Interviewer: How does a binder grip a surface where charged side chains lie among hydrophobic ones, so that covering one kind risks burying the other without a partner? That is the problem on this periplasmic protein-like protein from Rhodoblastus. Our binder is a nanobody, numbered sequentially along its chain.

Target: MLSRSLGLISLGALAAGALVATQAQAMTFRLESLGGACRGGCPMAIVAEGQITNSTPHDFLAFLRENGANRDLRTVVFLNSEGGYVVASMELGQIFRRIGAATVVARLAPSAGRGGRFLSAHCLSACVYAFMGGRKRVAPQGSSLGIHRMFANQVTDAGAFGDGAVVRRYDNGSMAAHLMAYSVRMGVSSDLIRTAEHISSSTLHMVTPSEMTRWRLASRVF

Starting binder: EVQLLESGGGEVQPGGSLRLSCAASGFDFELYRMSWYRQAPGKQREWVSTIYLFDRTFYAESVKGRFTISRDNAKNTLYLQMSSLRAEDTAVYYCAKMNPRGSSGGFRPEDHDYWGQGTLVTVKP

Predicted complex (target, then binder):
């Protein structure tokens, strides 16, 4: 993990090293082997780490096309993410749902000769909406799920003199109503969204084990 | 080669309806967000509507409630159902394929990497 300082020597001098240290990289995808722990056919283990951007759903679909979408294999997606764009996260979750993937909040250590070691990870903010897309959802002990209020930025359309940003709004009501409908489609209680509405976007509520069960969000075990 | 071919434009009386179609080829249509834009004479291209994966939709305030964007992934076709048409809706309408690397989520022309030739909609005074 040399990326925090070395990858920015040439450009980082202009961007300042502190900005590099605080910026999450866009989510990447890679295959990992679970090793010999699964006889006769390991699921396709995908490690997904980083910030969910507007391109992330397309990047995942391209990854599947290049590496696995043709194989009709069971898929497990290991998530480690601080969040990102909410609508892209829901799109990513719908892709997970369509391919029948399980989602797990964990990292895989690459060095295990006989299947990866599971390390703790987090799935925060918008990541939770991607995680919901798993047909089976697991947040093992040591891993965390965190929520807060989500919102869409308002972007003002072109001004009277021809320059400006396009106005963007959700057509189906508030962000909360949209997220509630999504969560119900994924089999998660809309009470998660109601709770999140009371948590400032500048902080996080870490989902408790009892909330995971009550909301049907996650199990703690595979 | 990516191709986008609009059709369904024409003349209509105020209050009338039209349905625009955009036949898409040369890419996996269902994997991309798609937009409609319009350009009136002497004006810049204006965002009308965008449809995301799994049919989540967004509309410019000027058309909300009157226009409906939809897609048929089996036919690789994007649609714009226009109703309650007004003189200010007169424009060339363009179908556009979003560049996944676009930063605004489809609400600016620079978020799109391919455009159709356009179809003219004229709403009579």

Designer: Every structure and outcome here is computed, with no lab measurement behind it. Each design is compared with the parent sequence, the best one so far.

Interviewer: Take L53V+T57R+S103F. The binder's Leu53, in CDR2, meets target Glu91 through packing and a backbone hydrogen bond. Thr57 has no steady partner, and Ser103 grazes target Asn54. Would this variant outcompete the parent sequence?

Designer: No, it is predicted to lose, and it has no reliable pose. Valine may fit poorly beside Glu91, but any of the three mutations could be responsible.

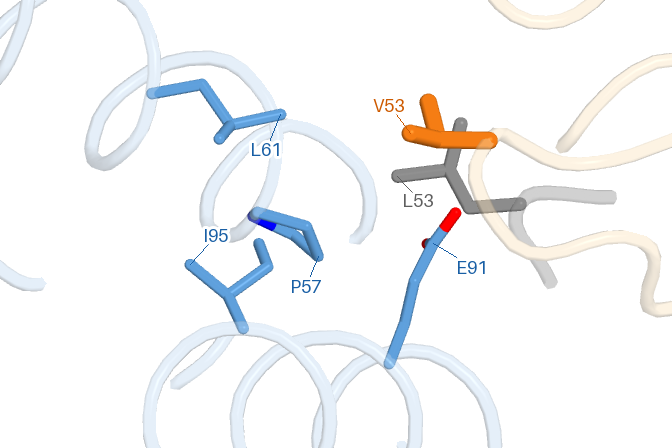
L53V near target Pro57, Leu61, Glu91 and Ile95, with the old side chain gray, the new one orange and target residues blue. Here and below, any dashes link polar atoms that lie close in one sampled model; the text counts only contacts that most of the models share.

Interviewer: In CDR2, Tyr52 rests against target Val87 and Glu91, while Tyr59 makes no steady contact. What does Y52K+Y59F do to engagement?

Designer: It probably weakens it, and the binder's placement becomes uncertain. Lysine could in principle pair with Glu91, but may be a poor substitute for a ring covering Val87.

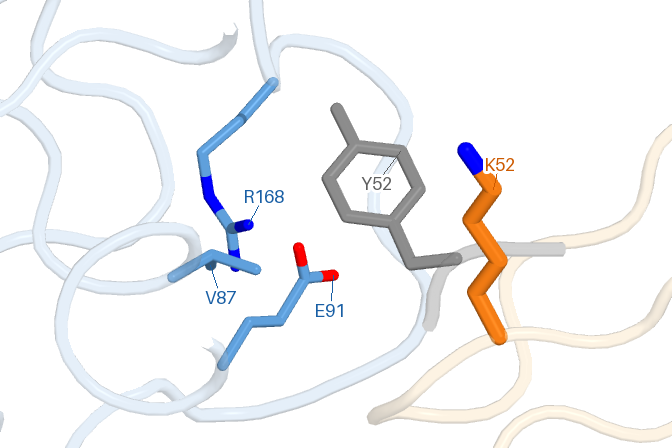
Y52K with target Val87, Glu91 and Arg168.

Interviewer: Arg33, in CDR1, forms a salt bridge with target Glu91 and a hydrogen bond to the backbone of target Asn54. If I introduce R33T, does binding go down?

Designer: Yes, predicted binding drops, and no clear pose emerges. Threonine is short and neutral, so it presumably cannot span those partners.

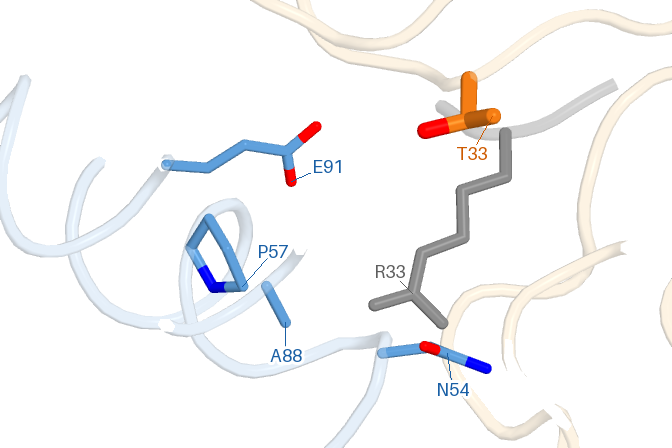
R33T with target Asn54, Pro57, Ala88 and Glu91.

Interviewer: Y52N+F54Y+P100A changes Tyr52 again, plus Phe54, which lies against target Glu91, Gln94, Ile95 and Arg98, and Pro100, which touches target His58. Does it undermine what the parent sequence does well?

Designer: Yes, in the prediction it does. Without a dependable pose, lost ring packing at 52 or 100 and an awkward hydroxyl at 54 all remain possible causes.

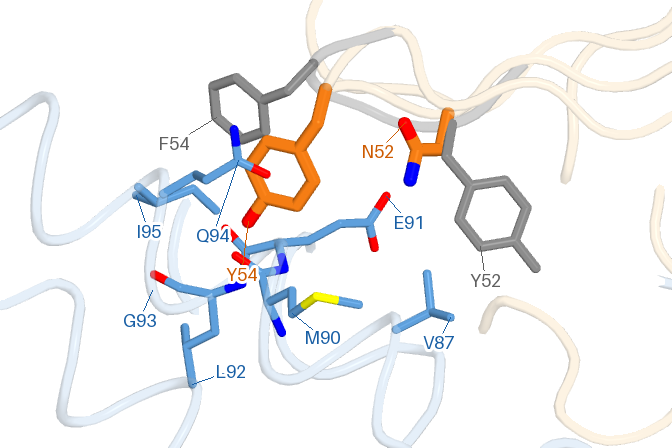
F54Y and Y52N overlaid on the parent's pose, near target Val87, Glu91, Gln94 and Ile95.

Interviewer: L53I alters only the leucine beside target Glu91. Will the target be bound less tightly?

Designer: Yes, less tightly by prediction, with no settled pose. Isoleucine is the same size but branches nearer the backbone, so shape seems to matter, at least in this sequence.

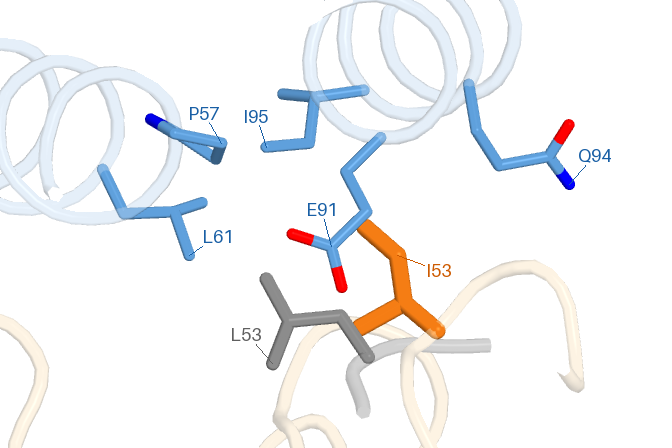
L53I with target Pro57, Leu61, Glu91 and Ile95.

Interviewer: Phe107, in CDR3, touches target Val166. Should F107W bind worse than the parent sequence?

Designer: No, it is expected to bind better. Trp107 lies against target Ala165, Arg169 and Tyr170, and the binder's Phe58 gains contact with target Met175 and His178. The larger ring may seat this target loop better. F107W is carried forward.

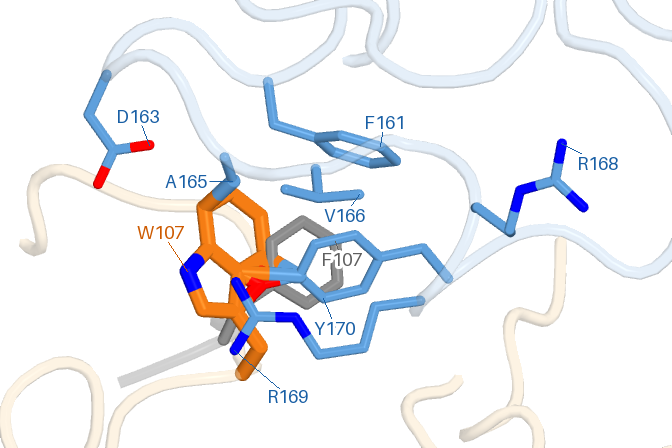
F107W with target Ala165, Val166, Arg169 and Tyr170.

Interviewer: Arg101, also in CDR3, forms a salt bridge with target Asp59. Would R101S outcompete the new parent sequence?

Designer: No, it is predicted to lose by a wide margin, and cannot be placed reliably. Serine has neither the charge nor the reach, which suggests that this bridge is an anchor.

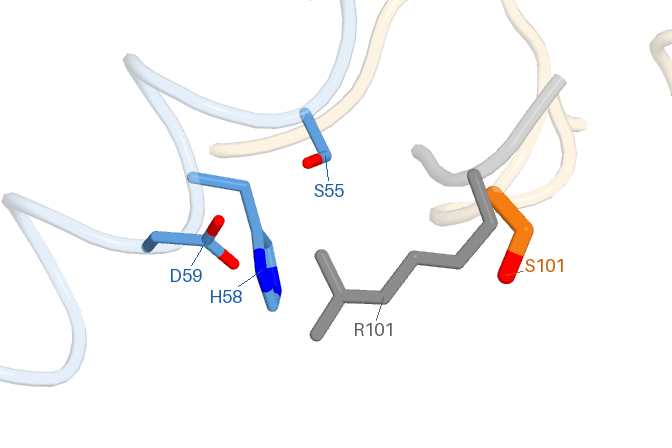
R101S overlaid on the parent's pose, near target Ser55, His58 and Asp59.

Interviewer: The binder's Phe58 now sits among target Phe161, Tyr170, Met175 and His178, with Trp107 also against Tyr170 and its loop. What do you predict for F58L+W107K?

Designer: Probably much weaker engagement, with no trustworthy pose. Removing both rings likely strips packing from around Tyr170, though their shares cannot be separated.

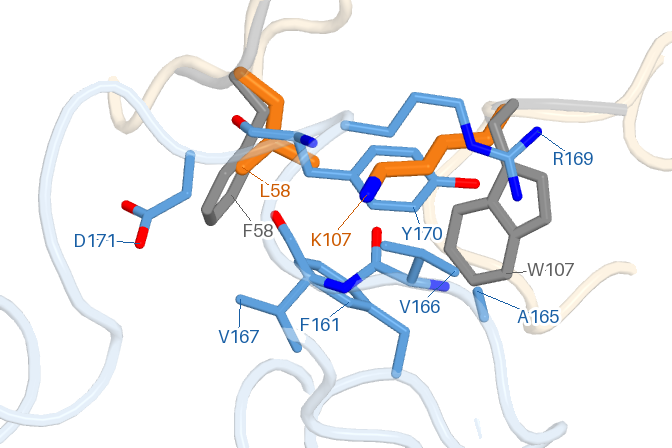
F58L and W107K overlaid on the parent's pose, near target Phe161, Ala165, Arg169 and Tyr170.

Interviewer: L53I+S103T+W107G changes the leucine at target Glu91, that same tryptophan, and Ser103, which brushes target Asn54, Tyr85, Gly162 and Asp163. Does binding go down?

Designer: Yes, modelled binding drops. Ile53 keeps leucine's contacts here, Thr103 just reaches target Tyr85, and Gly107 has no steady partner. The missing ring is a likely cause, although L53I was also unfavorable alone.

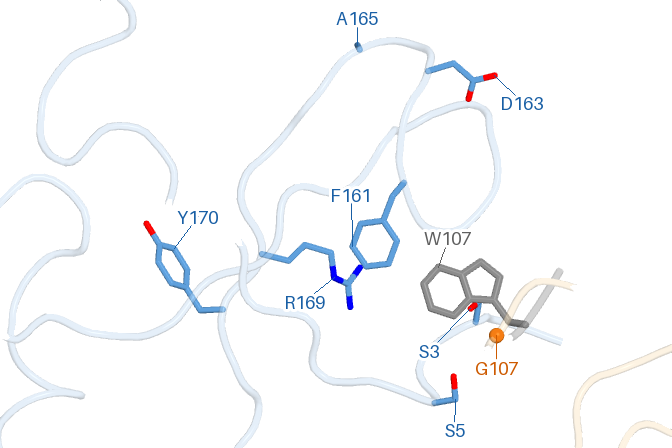
W107G with target Phe161, Ala165, Arg169 and Tyr170.

Interviewer: In CDR2, Arg56 leans on target Met90. Tyr59 touches target Asn172 and shares a backbone hydrogen bond with target Tyr170. Does R56S+Y59N undermine the parent sequence?

Designer: No, it is predicted to build on it, and both mutations are kept. Neither new residue makes a steady contact, so the contacts don't explain the gain.

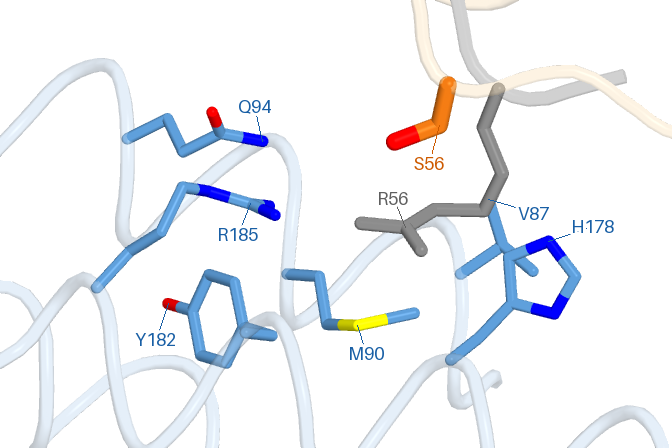
R56S with target Met90, Gln94, His178 and Arg185.

Interviewer: In this parent sequence, Phe58 contacts target Val87, Met175 and His178. Will the target be held less tightly after F58L alone?

Designer: Yes, the computed grip is looser. Leu58 retains only Met175, and the binder's Tyr52 loses its packing against target Glu91. The broad ring apparently fills this patch better and may support its neighbor.

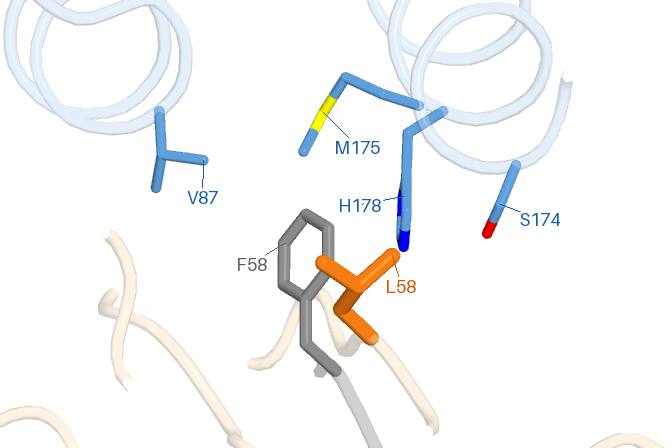
F58L with target Val87, Ser174, Met175 and His178.

Interviewer: Y52N+F58L+W107L replaces that phenylalanine, the tyrosine on target Val87 and Glu91, and the tryptophan, now on target Val166. Should it bind worse?

Designer: Yes, far worse in the prediction, with no convincing pose. The drop exceeds that of F58L alone, suggesting that one or both of the other rings matter too.

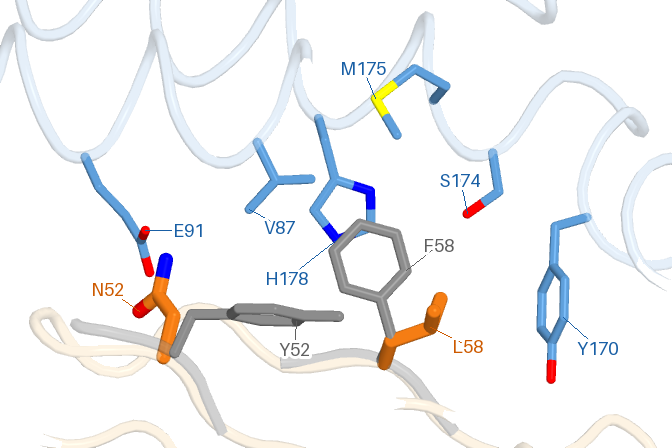
F58L and Y52N overlaid on the parent's pose, near target Val87, Glu91, Met175 and His178.

Interviewer: F58Y+P100N adds a hydroxyl to the ring by target Met175 and replaces the proline on target His58. Would it outcompete the parent sequence?

Designer: No, it is expected to lose heavily, and its placement is unresolved. Burying a hydroxyl may be costly, or CDR3 may need proline's rigidity.

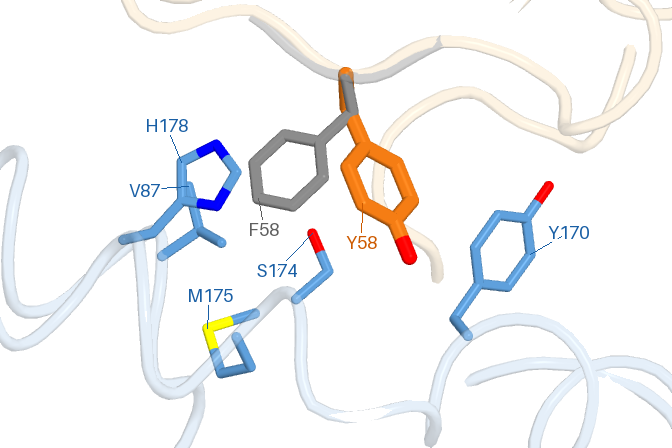
F58Y overlaid on the parent's pose, near target Val87, Tyr170, Met175 and His178.

Interviewer: Leu31, in CDR1, skims target Leu61 and Arg65. Ser56 has no steady partner, and the backbone of Gly102 hydrogen-bonds to target Asn54. How does L31D+S56R+G102A affect engagement?

Designer: It probably strengthens it, and all three are kept. Asp31 rests on Leu61 and forms a salt bridge with Arg65, while Ala102 preserves the backbone bond. Arg56 lies along target Met90 and His178 and hydrogen-bonds to target Gln94, though it nears the like charge of target Arg185. The binder's Phe54 loses contact with target Glu91. The new polar pairings plausibly outweigh those costs, but no mutation can take sole credit.

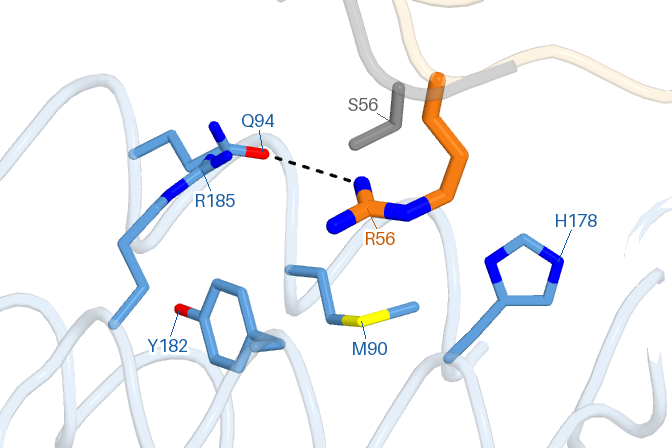
S56R with target Met90, Gln94, His178 and Arg185.

Interviewer: Which design ranks highest overall?

Designer: That one, which is predicted to bind far better than the start, with a confidently modelled interface. It carries L31D+Y59N+G102A+F107W, with position 56 back at arginine.

Final binder: EVQLLESGGGEVQPGGSLRLSCAASGFDFEDYRMSWYRQAPGKQREWVSTIYLFDRTFNAESVKGRFTISRDNAKNTLYLQMSSLRAEDTAVYYCAKMNPRASSGGWRPEDHDYWGQGTLVTVKP

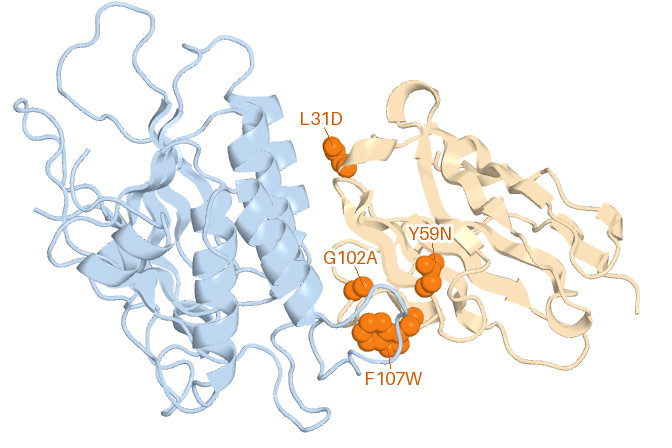
The final complex, with the target pale blue, the binder pale orange and side chains that differ from the start as orange spheres.

Interviewer: So what does this target want from a binder?

Designer: The predictions favor matched charges alongside broad aromatic rings. Single mutations support arginines at binder positions 33 and 101, facing target Glu91 and Asp59. They also support leucine at 53, phenylalanine at 58 against target Met175 and His178, and tryptophan at 107 against the target loop spanning Phe161 to Tyr170, where its exact partners vary.

Evidence from combined mutations is less direct, but it favors keeping the binder's Tyr52, Phe54 and Pro100, and placing aspartate at 31 opposite target Arg65. Position 56 is unsettled, since serine and arginine each appear in an improved design. The predictions argue against shortening the arginines at 33 and 101, branching near the backbone at 53, or trading the interface rings for smaller or charged side chains.